The target is an ArnR1-like winged helix-turn-helix domain-containing protein from Nitrososphaerota.

Target sequence, possibly a single domain: MAAVVISEHNPNTIVKILETALAGSGATVTKLIDKSHLTEYPDKLKIYLSILENHGLISYHKGDGAYRTTYKGMQFLRTYNRTIELLSNLEKDYK

Starting nanobody, numbered sequentially rather than by an antibody scheme: QVQLQESGGGLVQAGGSLRLSCAASGNISSNTYMGWYRQAPGKEREFVAAIGLLGTLEYADSVKGRFTISRDNAKNTVYLQMNSLKPEDTAVYYCASDYLEYWGQGTQVTVSS

Predicted starting complex, target first:
Amino acid sequence: MAAVVISEHNPNTIVKILETALAGSGATVTKLIDKSHLTEYPDKLKIYLSILENHGLISYHKGDGAYRTTYKGMQFLRTYNRTIELLSNLEKDYK
Amino acid sequence: QVQLQESGGGLVQAGGSLRLSCAASGNISSNTYMGWYRQAPGKEREFVAAIGLLGTLEYADSVKGRFTISRDNAKNTVYLQMNSLKPEDTAVYYCASDYLEYWGQGTQVTVSS
């Protein structure tokens, strides 16, 4: 399952899903498809949501039909951002 | 240790404009997720707008078309341009950064009818 997500999806799609579901009162599937640019691939979004939910990064709220990014999901985003920053710093040193 | 400083609040007549600023200092990525929230007396804090790591913009429905969020990464500063203000926009506006880990003290916005 993890190898499938890595090989078929990029981390920017995961970032878009989690940031969209963090804003406001969360995000419906329709909003997530639009914001993650998966309009032509709705089954891919379902796979992302299943994996993210199973790992506790996002949760589904039946009352309003919306996904909301969890505290663990916010920590994932902070770690990802820090890693990208460190890689950017390494790129500067390469030159 | 991250500190957020909001500024630009004040009193304005309905239909007017204000520009809020949130300057971040300390060890924080310049392109991290930053957002604006607001709280009116007796109400829950509500989302207003956010700008994400990839530059993605989000707005609450109540402010779409009137408010614009932007970022100057060189200054670690996020702005909220608020146009066509309504009395319903009256609230303390809070800046939040690094995926809601850090919060500012808030700045009062008062829109008179």

All structures and effects on binding described here are computed predictions, not measurements.

Q: Does E58D, in the binder's CDR2, leave binding intact?

A: Yes, predicted binding is essentially untouched, and the starting design remains the current lead. Glu58 rests against the target's Ala23 and forms salt bridges with its Lys31 and Lys35. The shorter Asp58 keeps only the Lys31 bridge, so the other two contacts appear dispensable.

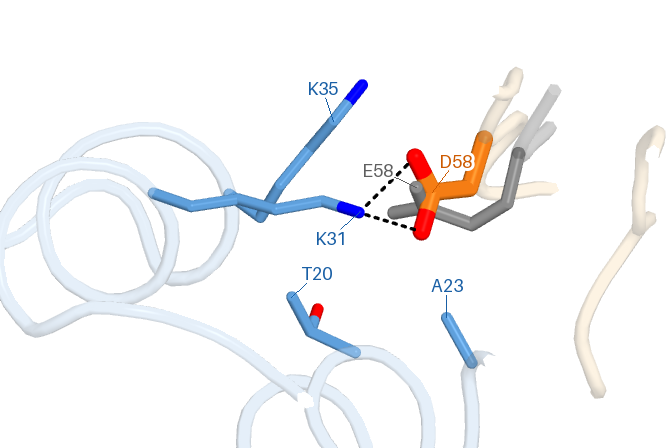
E58D near the target's Ala23, Lys31 and Lys35, with the old side chain gray, the new one orange and target residues blue. Here and below, any dashes link polar atoms that lie close in one sampled model; the discussion ignores those that don't recur across predictions.

Q: Does E58K hold the target more firmly than the current lead does?

A: No, far less firmly in the prediction, and it is dropped. The variant has no reliable pose from which to read contacts. Putting a positive charge where Glu58 paired with two target lysines probably turns attraction into repulsion.

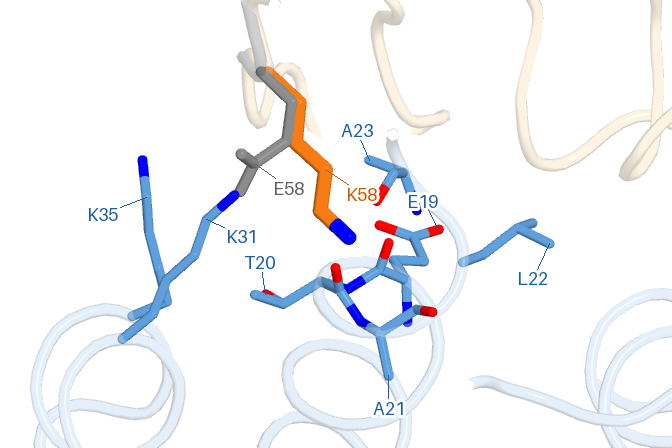
E58K laid onto the earlier design's pose, near the target's Ala23, Lys31 and Lys35.

Q: In which direction does L100P, in CDR3, push binding?

A: Steeply downward, by prediction, so Leu100 stays. Leucine lies against the target's hydrophobic Leu22 and Met74. Pro100 gives up both for a backbone hydrogen bond to the target's Arg78, and the binder's Tyr33 stops packing against target Glu19. Proline likely covers the hydrophobic patch poorly and may also distort the loop.

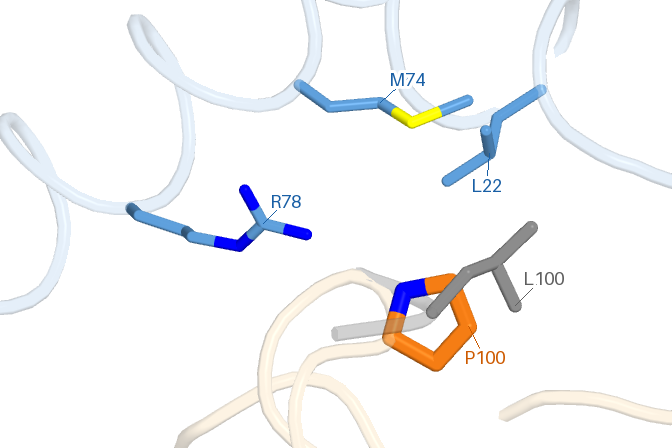
L100P with the target's Leu22, Met74 and Arg78.

Q: Does Y33R, in CDR1, leave binding intact?

A: No, it impairs predicted binding and is set aside. Tyr33 packs against the target's Glu19 and Leu22. Arg33 keeps the Leu22 contact, forms a salt bridge with Glu19 and hydrogen-bonds to its backbone, while the binder's Leu53 and Thr56 also settle against Glu19. However, binder residues Leu53, Leu100 and Glu101 lose packing against target Tyr80, Leu22 and Arg78, respectively. The charge pair apparently cannot make up for the missing ring and the disturbed surroundings.

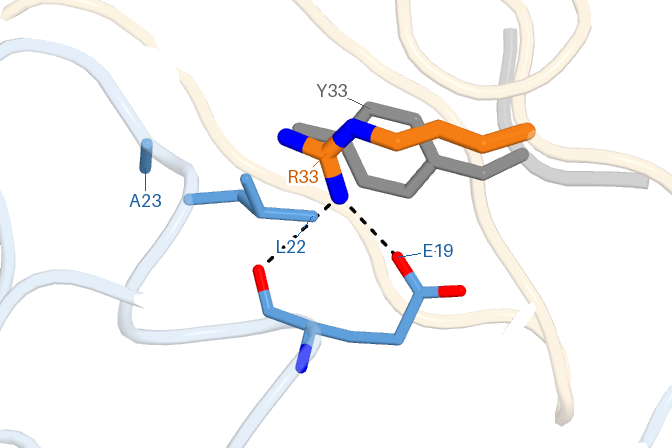
Y33R with the target's Glu19, Leu22 and Ala23.

Q: Is the target bound more firmly with S29P, in CDR1?

A: Yes, the model has it bound more firmly, and this variant becomes the current lead. Ser29 hydrogen-bonds to the target's Asn81, whereas Pro29 packs against the adjacent Arg82. The binder's Asp98 gains a salt bridge to Arg82 too, though its Leu53 slips off Asn81. The benefit may come from engaging Arg82, from proline stiffening the loop, or both.

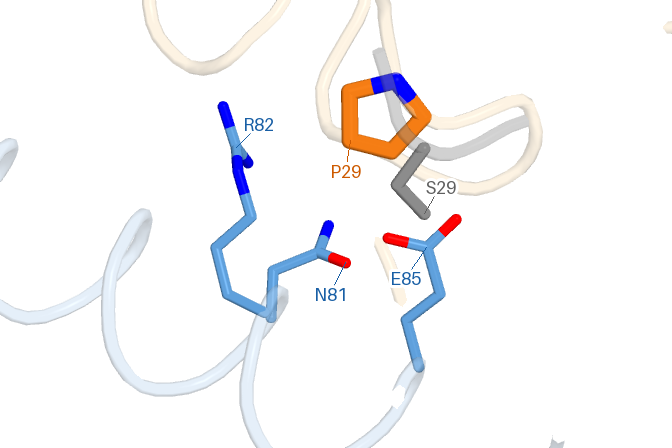
S29P with the target's Asn81, Arg82 and Glu85.

Q: Which way does L57K, in CDR2, move binding?

A: Nowhere; predicted binding stays put, and Leu57 is retained. Leu57 hydrogen-bonds to the target's Lys35 through the backbone, while Lys57 only grazes that residue. Elsewhere, the binder's Leu53 regains contact with target Asn81. The side chain at 57 seems to contribute little.

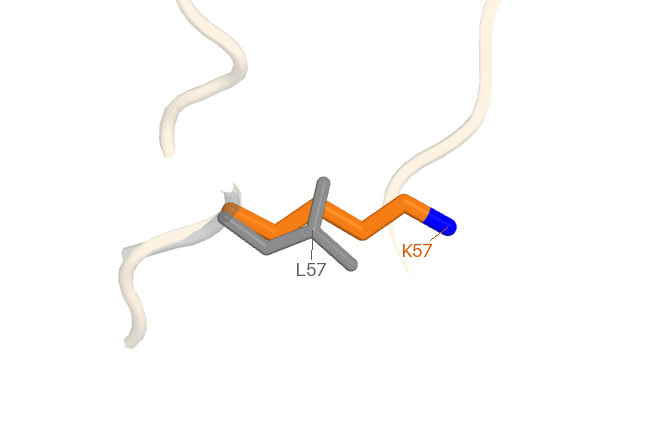
L57K, with no target residue close enough to be drawn.

Q: Does N31H, in CDR1, preserve binding?

A: Yes, computed binding is about the same, and the current lead stands. The binder's Asn31 makes a backbone hydrogen bond with the target's Asn81, which His31 scarcely reaches. The neighboring binder residue Ser30 gains hydrogen bonds to target Glu85, perhaps offsetting the loss.

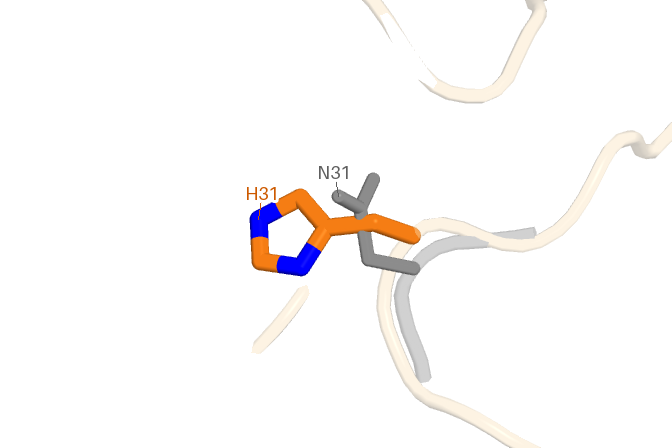
N31H, with no target residue near enough to appear.

Q: Does Y33G give a firmer grip than the current lead has?

A: No, the predicted grip is much weaker, and the replacement is discarded. Glycine removes the entire side chain that lay against the target's Glu19 and Leu22, and no dependable pose emerges. The ring probably fills a space that the interface needs filled.

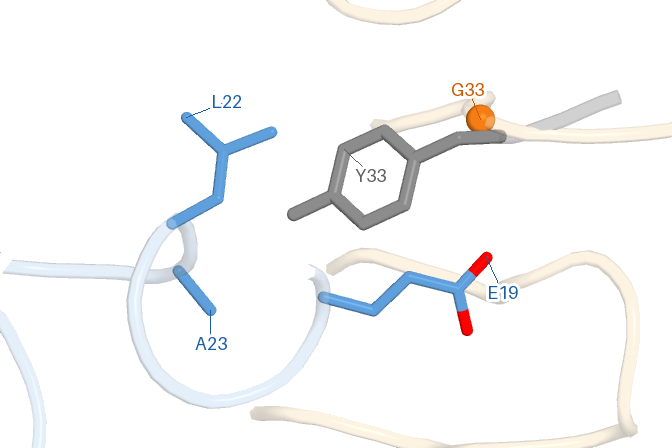
Y33G with the target's Glu19, Leu22 and Ala23.

Q: In which direction does L100F push binding?

A: Downward in the model, so leucine stays. In the current lead, Leu100 packs against the target's Met74. Phe100 touches both Met74 and Leu22, and the binder's Leu53 returns to target Asn81. These added contacts do not explain the decline, though the rigid ring may fit less comfortably than leucine.

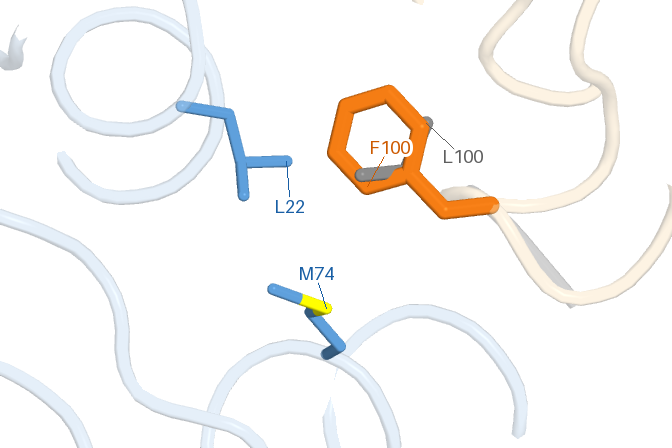
L100F with the target's Leu22 and Met74.

Q: Does E58K leave binding intact when the binder also carries Pro29?

A: No, it severely impairs predicted binding and is again dropped. Lys58 keeps the contact with target Ala23 and hydrogen-bonds to the target backbone at Thr20, Ala23 and Gly26. But both of Glu58's salt bridges are gone, and the new positive charge sits close to target Lys31. Repulsion plausibly outweighs the hydrogen bonds.

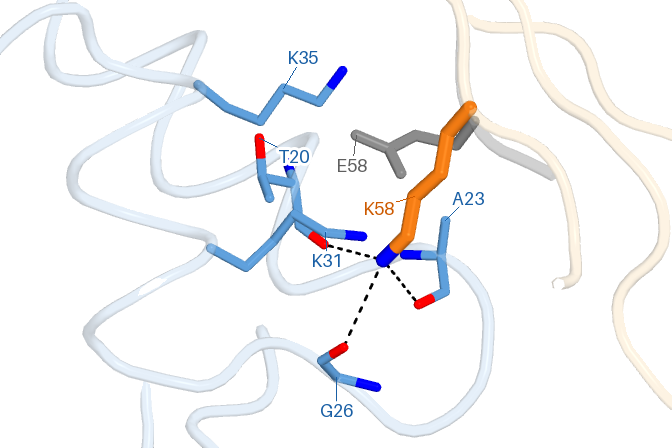
E58K with the target's Thr20, Ala23, Gly26, Lys31 and Lys35.

Q: Would Y33T hold the target more firmly?

A: No, it is expected to hold it far less firmly, and Tyr33 remains. The model finds no trustworthy pose. Threonine's short, branched side chain probably cannot span the target's Glu19 and Leu22 as the ring does.

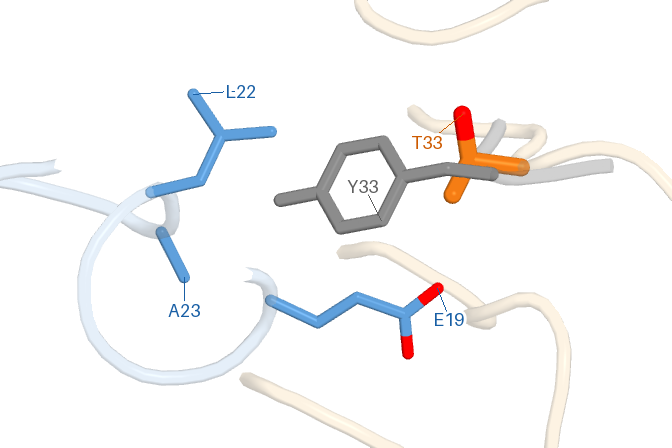
Y33T beside the target's Glu19, Leu22 and Ala23.

Q: Which way does E58L shift binding?

A: Neither way in the prediction, so Glu58 stays. Leu58 gives up both salt bridges and instead packs against the target's Thr20, Ala23 and Lys35. A negative charge thus appears optional here, with nonpolar contact able to substitute for it.

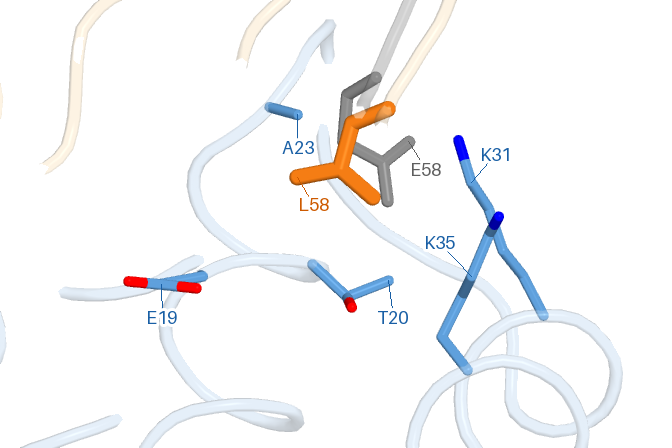
E58L with the target's Thr20, Ala23, Lys31 and Lys35.

Q: Does binding survive Y33N intact?

A: No, predicted binding falls sharply, and the variant is set aside. Asn33 only brushes the target's Glu19 and loses Leu22, although the binder's Leu53 regains target Asn81. Together with glycine and threonine, this suggests that a small side chain leaves too much of the site uncovered.

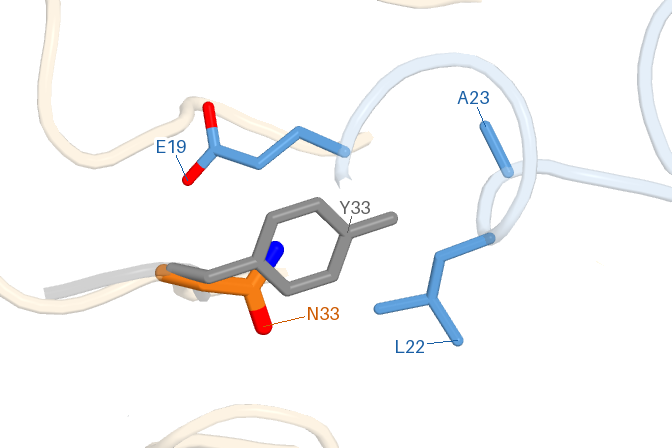
Y33N near the target's Glu19, Leu22 and Ala23.

Q: Does Y99F, in CDR3, bind the target more firmly than the current lead?

A: No, less firmly by prediction, so Tyr99 is kept. Tyrosine packs against the target's Glu19, Leu22, Met74, Leu77 and Arg78, with a side-chain hydrogen bond to Glu19 and a backbone one to Arg78. Phe99 preserves most of this but loses the Glu19 hydrogen bond and the Met74 contact, while the binder's Leu53 picks up target Asn81. The hydroxyl likely helps anchor the ring between the target's helices.

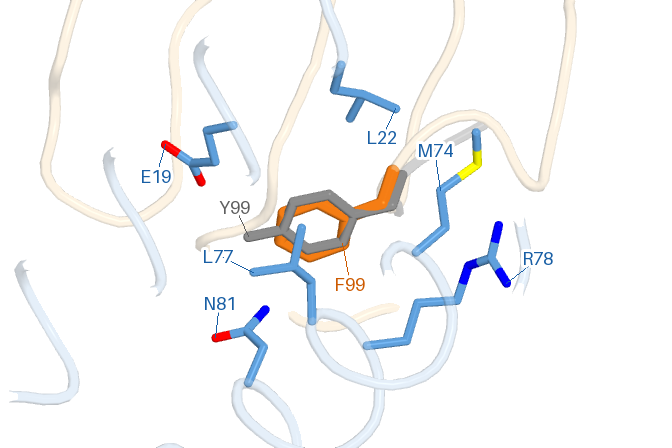
Y99F with the target's Glu19, Leu22, Met74, Leu77 and Arg78.

Q: In which direction does Y99R push binding?

A: Far downward in the prediction, and it is not kept. No credible pose remains to inspect. Arginine could in principle pair with the target's Glu19, but it probably suits the largely hydrophobic site poorly and would bring positive charge near target Arg78.

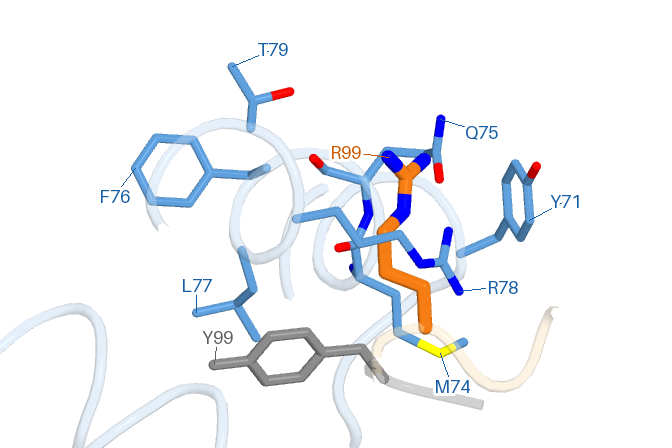
Y99R laid onto the earlier design's pose, near the target's Met74, Leu77 and Arg78.

Q: Does E58F leave binding intact?

A: Yes, and it improves predicted binding, so this variant, which also carries Pro29, becomes the current lead. Phe58 trades the salt bridges of Glu58 for packing against the target's Glu19, Thr20, Ala23 and Lys35. Leucine reached all of these except Glu19 and only broke even, so the ring's broader coverage is the likely advantage.

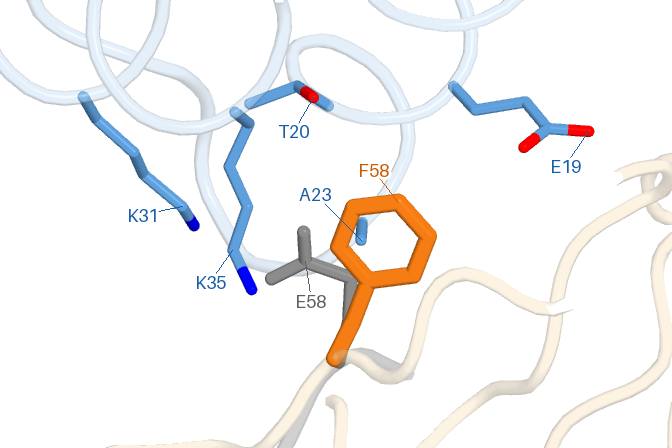
E58F with the target's Glu19, Thr20, Ala23, Lys31 and Lys35.

Q: Is the target held more firmly with Y33F?

A: No, about as firmly in the model, so Tyr33 is retained. Phe33 keeps the packing against the target's Glu19 and Leu22 and adds Ala23. In contrast to position 99, the ring appears sufficient here without its hydroxyl.

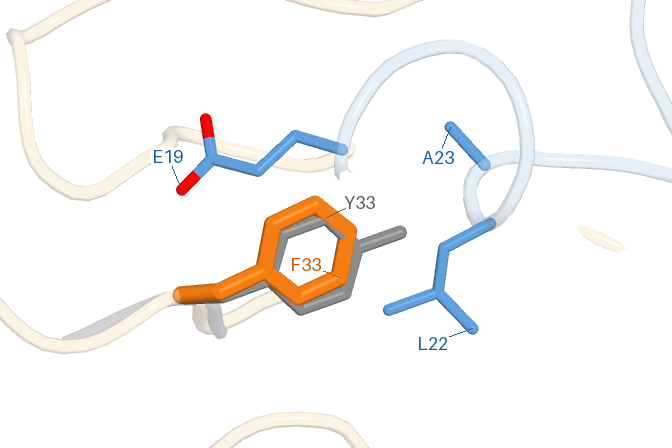
Y33F against the target's Glu19, Leu22 and Ala23.

Q: Which way does F58R move binding?

A: Sharply downward, by prediction, and Phe58 stays. Of the ring's contacts with the target, Arg58 keeps only Thr20. The pose shifts, and the binder's Leu57 loses its backbone hydrogen bond to target Lys35. As with lysine, a positive charge near the target's Lys31 and Lys35 is a likely cause, here compounded by lost packing.

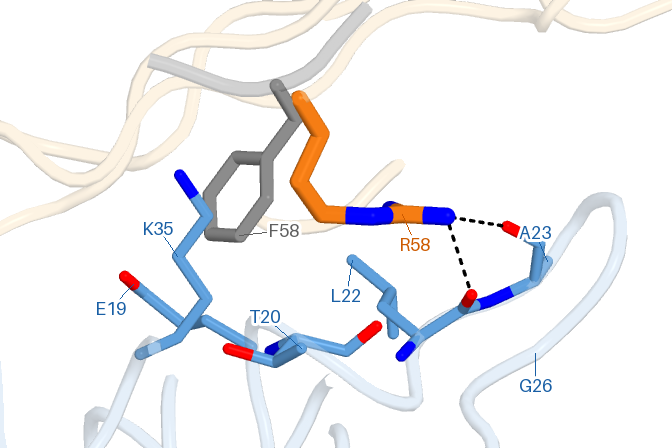
F58R with the target's Glu19, Thr20, Ala23 and Lys35.

Q: Does T32L, in CDR1, leave binding intact?

A: No, it impairs computed binding and is dropped. Thr32 in the current lead and Leu32 in the variant both make only glancing contact with the target's Asn81, and the binder's Ser30 gains a backbone hydrogen bond to target Glu85. The contacts offer no explanation for the decline.

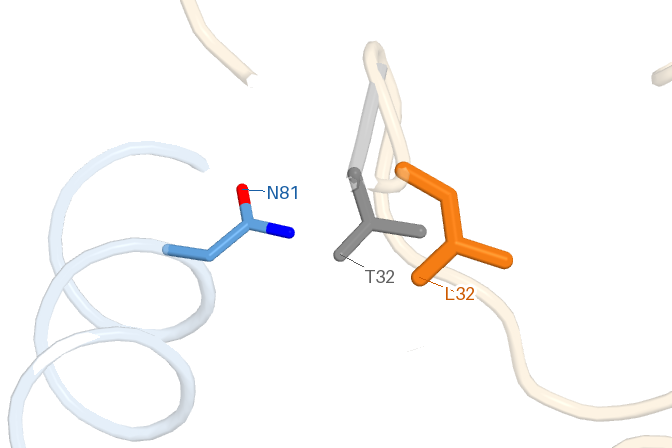
T32L with the target's Asn81.

The best design overall is S29P+E58F, which has a confidently modelled interface and is predicted to bind better than the starting nanobody.

Final sequence: QVQLQESGGGLVQAGGSLRLSCAASGNIPSNTYMGWYRQAPGKEREFVAAIGLLGTLFYADSVKGRFTISRDNAKNTVYLQMNSLKPEDTAVYYCASDYLEYWGQGTQVTVSS

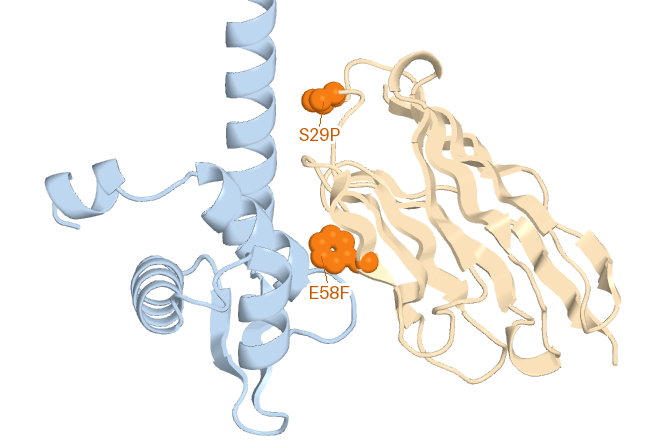
The whole final complex, with the target pale blue, the binder pale orange and the side chains that differ from the start as orange spheres.

The predictions favor a binder that covers the target's surface around Glu19, Leu22, Ala23 and Met74 with aromatic and hydrophobic side chains. On the binder, position 99 does best as tyrosine, with its hydroxyl reaching target Glu19. Position 33 needs a ring, either tyrosine or phenylalanine, and position 100 prefers leucine to proline or phenylalanine. Phenylalanine is the best residue tried at 58, ahead of leucine and the acids. Proline is favored at 29, against the target's Arg82, and threonine over leucine at 32.

The binder's Phe47, Leu53 and Leu54 supply further packing, and its Asp98 and Glu101 pair with the target's Arg82 and Arg78, though none of these was varied. Positions 31 and 57 tolerate the replacements tried. The predictions argue most strongly against positive charge at 58, arginine at 99, small side chains at 33 and proline at 100, and less strongly against arginine at 33.